Researcher: The target is the molybdenum-pterin-binding protein MopA from Alphaproteobacteria: MKDDLSVNKDISLRINLGTRPIFGHGKAKLLDAILVHGSISAAARKIGMSYRRAWLLTDAMNQDFKSPLIESSLGGKGGGGAKLTEEGIKVLNLFRSMEKKAQKSLINEKKLFSSFINFNDEE

The starting nanobody, numbered sequentially, is: EVQLVESGGGLVQPGGSLRLSCAASGFTFSRAAMGWFRQAPGQEREFVALISSTGGYEDYSDSARGRFTISRDNAKNTVYLQMNSLKPEDTGVYFCAAYLKVAPYSDGYDEYWGQGTQVTVSS

Folding the sequences together gives this model.
């Protein structure tokens, strides 16, 4: 049983513009999966997300950023292929860098915060 | 008030074509992904096509791919389904769907439906 927060997966970073959610762990995970699997449907299956939800998240990202993050892969095998744009790769990489910095900067605070957490819960 | 009004259905012979329209009002059309679904008597409603909010990305069911084309005109708040090479299996009520983002700080969406337009493919 852990009685301390881990360095890498205990804090979730989310970027909002006012009340509008822009980017976070879920969207980053979807982009990672699209990068690896080359389609929204394959990516969704890999991360345990419904296809419809994954598709709508890609539409939301393409709407919420100045340039699209995901595009159709016309060179893909069969219809429905998808790949990250150059902008999508840049956004994903920057977000991952921001996550690393946030985790690193909060090490001491996370240890203190752990003193309030009930780690005896059923797992 | 979200309203979706389908039109363009009718009776057509096998091999024929129809173009469905869905006029949308009561929401920011250019921010919504749109879709077409169909339902034959005694069957569950099934996916036909989806189009991204900007029109840059589309997806189709296997039965629709290659014969049907979804499109949108954001200036007219209208989504279309061009149906070619129609078959008796395409008979059913065709519904327009809109996917709107939920309240602030949420990545969820609400799904809205029109009342449908009948398509009958019969010799």
């Amino acid at each position: 049983m852990k009685d301390d927060l881990s360095v890498n997966k205990d804090i979730s970073l989310r970027i909002n513009l006012g009340t509008r959610p822009i980017f976070g762990h879920g969207k980053a995970k979807l982009l990672d999966a699209i990068l690896v699997h080359g389609s929204i449907s394959a990516a969704a299956r890999k991360i345990g997300m419904s296809y419809r939800r994954a598709w709508l998240l890609t539409d939301a990202m393409n709407q919420d950023f100045k340039s699209p993050l995901i595009e159709s892969s016309l060179g893909g095998k069969g219809g429905g292929g998808a790949k990250l744009t150059e902008e999508g790769i840049k956004v994903l990489n920057l977000f991952r860098s921001m996550e690393k910095k946030a985790q690193k900067s909060l090490i001491n605070e996370k240890k203190l915060f752990s003193s309030f957490i009930n780690f005896n819960d059923e797992e | 008030e979200v309203q979706l009004v389908e039109s363009g259905g009718g009776l057509v012979q096998p091999g024929g074509s129809l173009r469905l329209s869905c006029a949308a009002s009561g929401f920011t059309f250019s921010r919504a992904a749109m879709g077409w679904f169909r339902q034959a008597p005694g069957q569950e409603r099934e996916f036909v096509a989806l189009i991204s909010s900007t029109g840059g990305y589309e997806d189709y069911s296997d039965s629709a791919r290659g014969r049907f084309t979804i499109s949108r005109d954001n200036a007219k708040n209208t989504v279309y389904l061009q149906m070619n090479s129609l078959k008796p299996e395409d008979t059913g009520v065709y519904f327009c769907a809109a996917y709107l983002k939920v309240a602030p700080y949420s990545d969820g969406y609400d799904e809205y439906w029109g009342q449908g337009t009948q398509v009958t493919v019969s010799s």

All structures and binding changes here are computed predictions, not laboratory measurements.

Does K101R, in CDR3, reduce the binder's affinity?

Modeller: No, it raises the predicted affinity and becomes the reference. Both lysine and arginine rest against target A60 and form a salt bridge with target D64, while binder Y105 loses its contacts with target T19. Arginine's broader charged group may suit D64 better, though the contacts alone don't explain the gain.

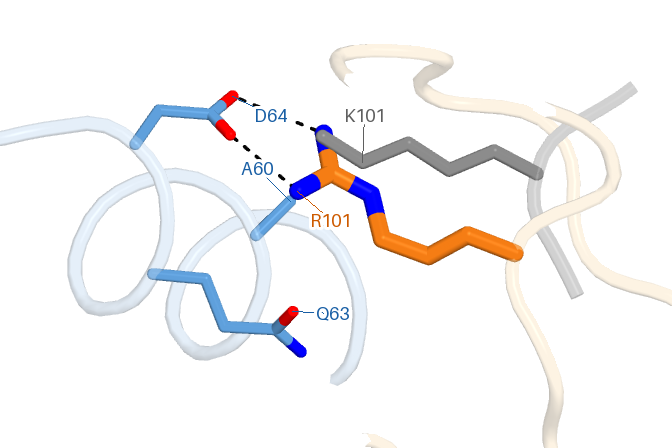
K101R, with the old side chain gray, the new one orange, and target A60, Q63 and D64 blue. Each close-up shows one of several predicted models, with close polar atoms joined by dashes; a bond that most other predictions lack is treated as absent in the text.

Researcher: With L50D, in CDR2, does the binder become less sticky?

Modeller: Yes, it is predicted to be less sticky, so leucine stays. Aspartate still touches target W55 and adds a salt bridge to target R52. Binder Y105 regains target T19, but binder F37 leaves R52. Placing a charge against tryptophan may cost more than the bridge repays.

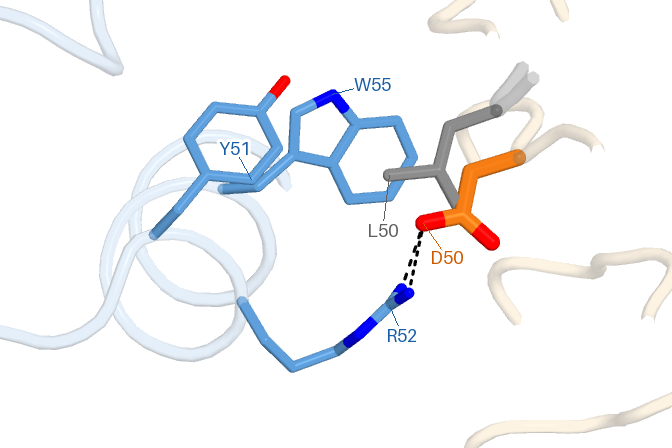
L50D beside target Y51, R52 and W55.

Researcher: True or false: R101N makes a weaker binder.

Modeller: True, modelled binding weakens. The shorter, neutral asparagine holds neither target A60 nor D64, and the binder shifts. Binder D107 loses target K27 and L57, and binder Y99 loses its hydrogen bond to target R52, suggesting that arginine helps position the loop.

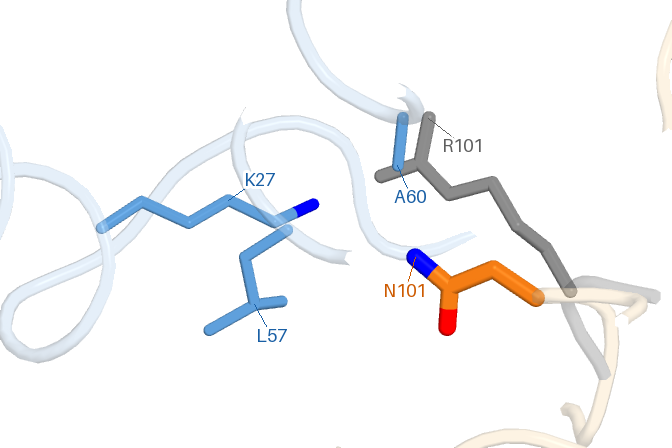
R101N near target K27, L57 and A60, with the old binder laid onto the new pose.

Researcher: Tighter or looser binding after R101L?

Modeller: Far looser, in the prediction, so arginine stays. Leucine settles against target L56 and L57 instead of A60 and D64. Binder S30 gains a backbone hydrogen bond to target Q63, but binder D107 loses its salt bridge and binder Y109 a hydrogen bond. Hydrophobic contact apparently cannot replace the charge pairing.

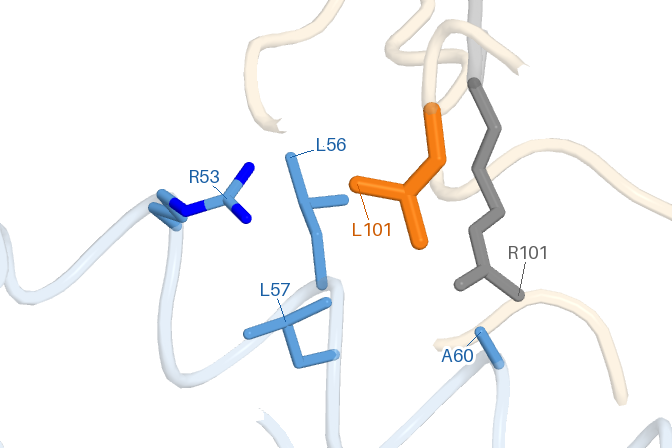
R101L near target R53, L56, L57 and A60, with the old binder laid onto the new pose.

Researcher: Which direction does affinity move with Y105F, in CDR3?

Modeller: Nowhere; computed affinity stays put, and so does the reference. Either ring lies against target L17, R20, I22 and D64, so the hydroxyl looks dispensable.

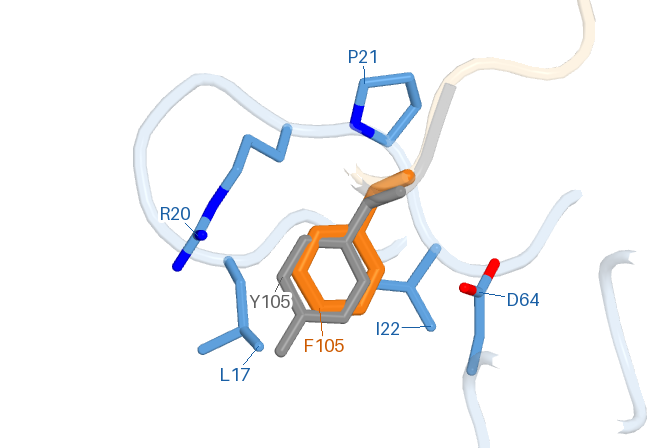
Y105F among target L17, R20, P21, I22 and D64.

Researcher: Does Y105L reduce affinity?

Modeller: No, predicted affinity is about the same. Leucine keeps target R20, I22 and D64 but misses L17, and binder Y99 loses its hydrogen bond to target R52. A smaller hydrophobic group seems sufficient, though the reference keeps tyrosine.

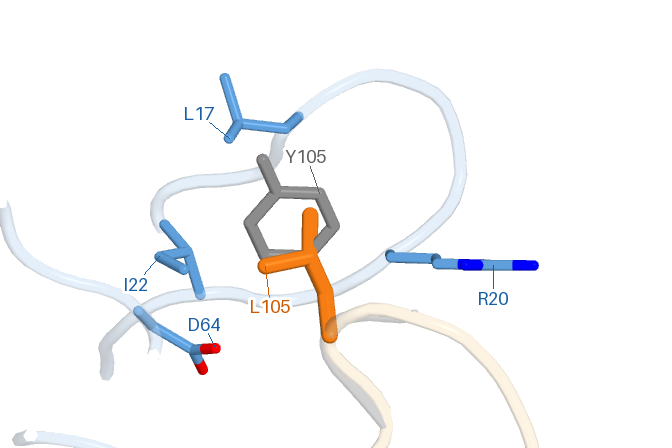
Y105L among target L17, R20, I22 and D64.

Researcher: Is the design with S53R, in CDR2, less sticky?

Modeller: No, about equally sticky as modelled, and it isn't carried forward. Serine's hydrogen bonds to target D59 and Q63 give way to arginine leaning on Q63. Binder S52 also leaves target W55, and binder Y99 loses its bond to target R52. The contacts don't explain why these losses cost so little.

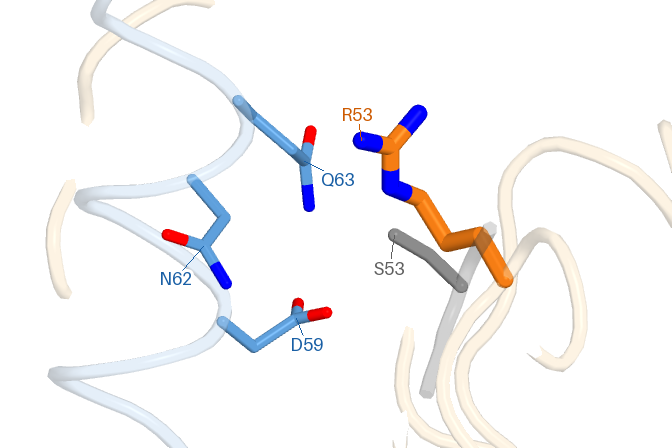
S53R beside target D59, N62 and Q63.

Researcher: True or false: G108E, in CDR3, weakens binding.

Modeller: False, predicted binding strengthens, and this replacement joins K101R in the reference. Glycine and glutamate both only graze target R53, so no new contact accounts for it. Attraction between opposite charges is a plausible reason.

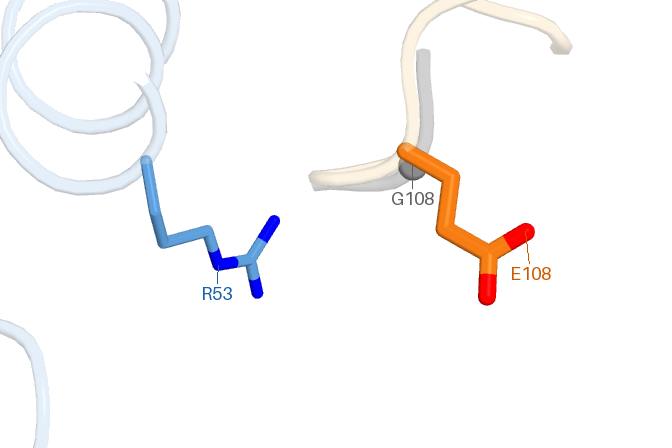
G108E near target R53.

Researcher: Tighter or looser after D59K, in the binder's CDR2?

Modeller: Looser, by the prediction, so aspartate stays. Lysine still touches target Y51 but loses the hydrogen bond, probably because it cannot accept one from the hydroxyl. Binder F47 also leaves Y51, and binder Y109 loses its bond to target D59. Binder D107 no longer sits near the like-charged target D64, apparently too little compensation.

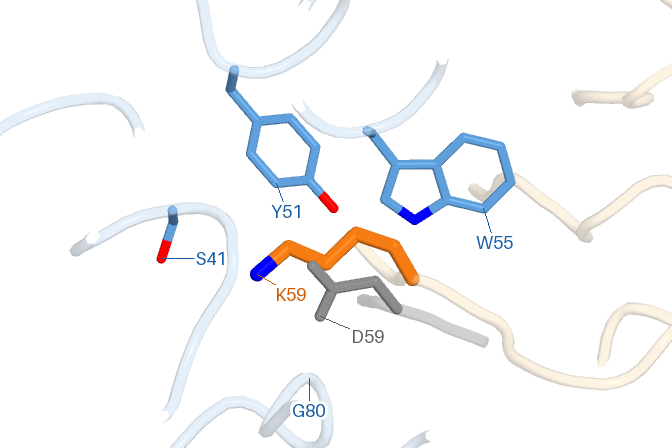
Binder D59K with target S41, Y51, W55 and G80.

Researcher: Which way does affinity move with R101G?

Modeller: Sharply downward, as computed, and the reference stands. Glycine has no side chain to reach target A60 or D64, and it may make the loop floppier. No reliable binding arrangement emerges, so its contacts cannot be described.

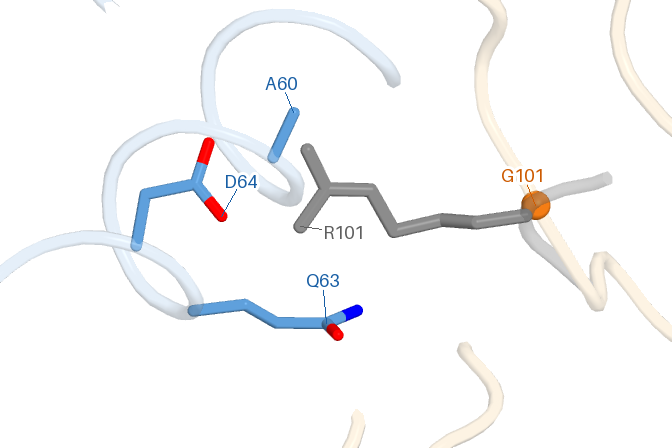
R101G laid onto the earlier design's pose, with target A60, Q63 and D64.

Researcher: Does Y57V, in CDR2, reduce affinity?

Modeller: No, it raises the expected affinity and enters the reference. Tyrosine touches target I40, W55, E71, S72 and A82, whereas valine touches only E71. Fewer contacts don't explain a gain, but a compact, beta-branched residue may help the neighbouring backbone lie along the target's strand.

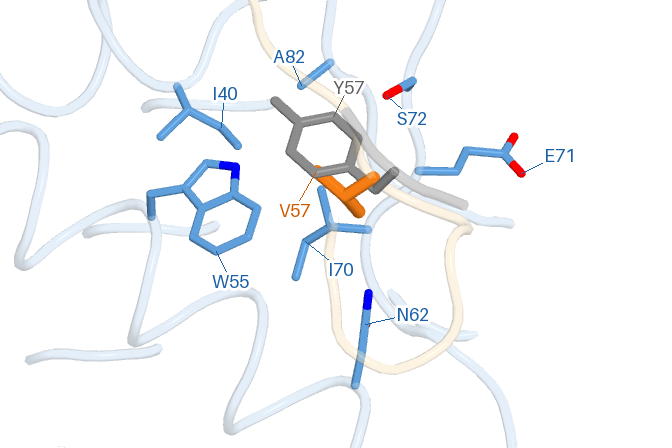
Y57V with target I40, W55, E71, S72 and A82.

Researcher: With S52N, also in CDR2, is the binder less sticky?

Modeller: No, it is predicted to be about as sticky, and serine stays. Asparagine keeps the contact with target W55 and also reaches target D59, without evident benefit.

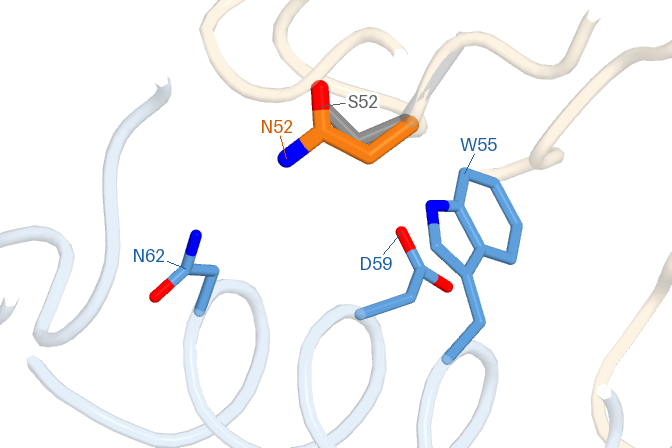
S52N beside target W55, D59 and N62.

Researcher: True or false: the neighbouring replacement I51F makes a weaker binder.

Modeller: False; modelled binding barely shifts, and isoleucine stays. Both residues merely brush target W55, which may explain the tolerance. Binder G56 loses its backbone hydrogen bond with target S72, and binder D59 its packing against target Y51, at no clear cost.

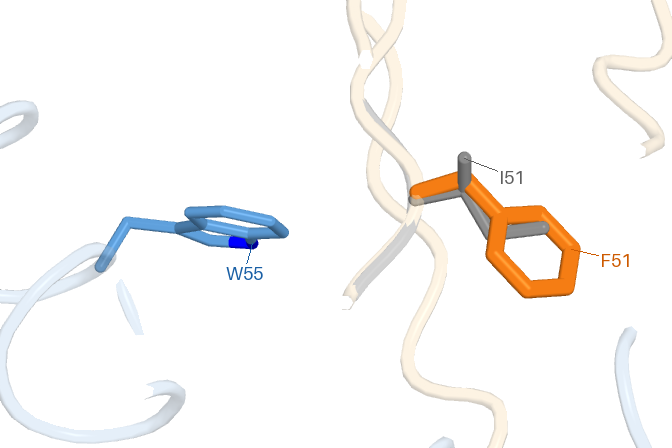
I51F near target W55.

Researcher: Tighter or looser after E58S, in CDR2?

Modeller: Neither, really, in the prediction, so the reference is unchanged. Both residues hydrogen-bond to target S72 through their backbone, which presumably makes the side chain secondary.

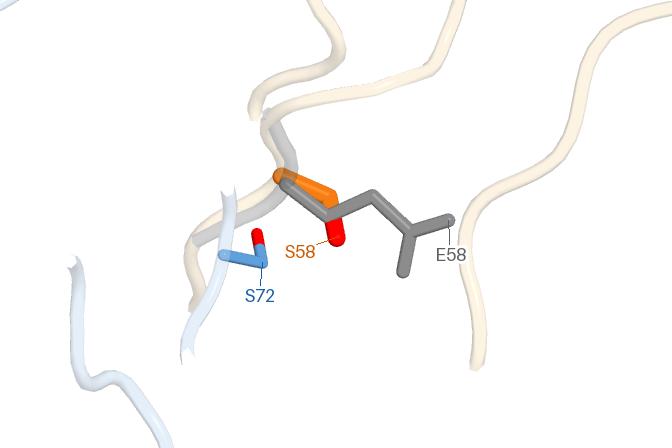
E58S beside target S72.

Researcher: Which direction does affinity move with Y109I, in CDR3?

Modeller: Predicted affinity drops steeply. Tyrosine lies against target L56 and A60 and hydrogen-bonds to their backbones and to target D59. Isoleucine keeps only the packing against L56. Binder L50 also loses target Y51, and binder S53 its bond to target Q63. Ring and hydroxyl may both matter, but this replacement removes them together.

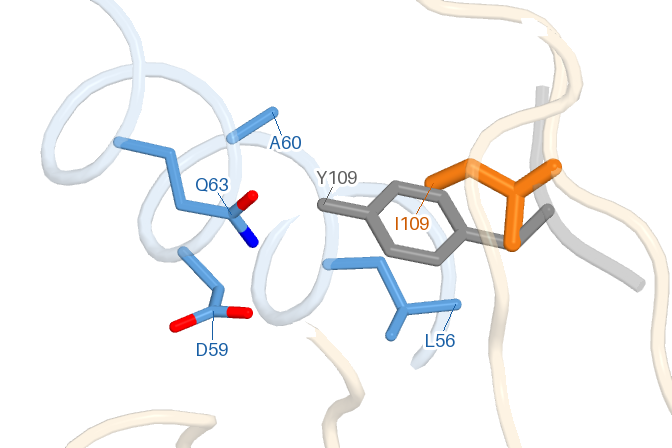
Y109I with target L56, D59, A60 and Q63.

Researcher: Which design ranks highest overall?

Modeller: K101R+G108E+Y57V, predicted to bind far better than the start. Its sequence is: EVQLVESGGGLVQPGGSLRLSCAASGFTFSRAAMGWFRQAPGQEREFVALISSTGGVEDYSDSARGRFTISRDNAKNTVYLQMNSLKPEDTGVYFCAAYLRVAPYSDEYDEYWGQGTQVTVSS

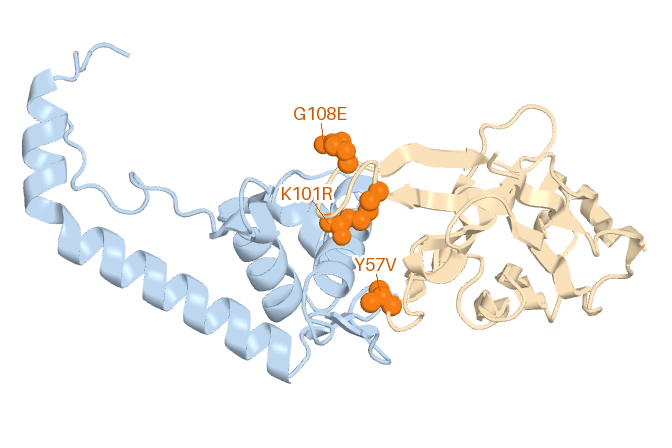
The final complex, with the target pale blue, the binder pale orange, and the side chains of binder V57, R101 and E108 as orange spheres.

Researcher: What does this target want from a binder?

Modeller: The predictions favor a CDR3 that matches the charges on the target's helices. In the final complex, binder R101, D107, E108 and E111 form salt bridges with target D64, K27, R53 and R52 respectively, although D107 and E111 are never varied. Binder position 101 does best with a long, positive side chain, arginine over lysine, and 109 with tyrosine's combination of packing and hydrogen bonding.

In CDR2, they favor hydrophobic leucine at 50 against target Y51 and W55, a hydrogen-bond acceptor at 59 for Y51, and compact valine at 57. Binder positions 51, 52, 53, 58 and 105 tolerate the replacements tried, though only hydrophobic ones are sampled at 105. The predictions argue against aspartate at 50, lysine at 59 and asparagine at 101, and most strongly against leucine or glycine at 101 and isoleucine at 109.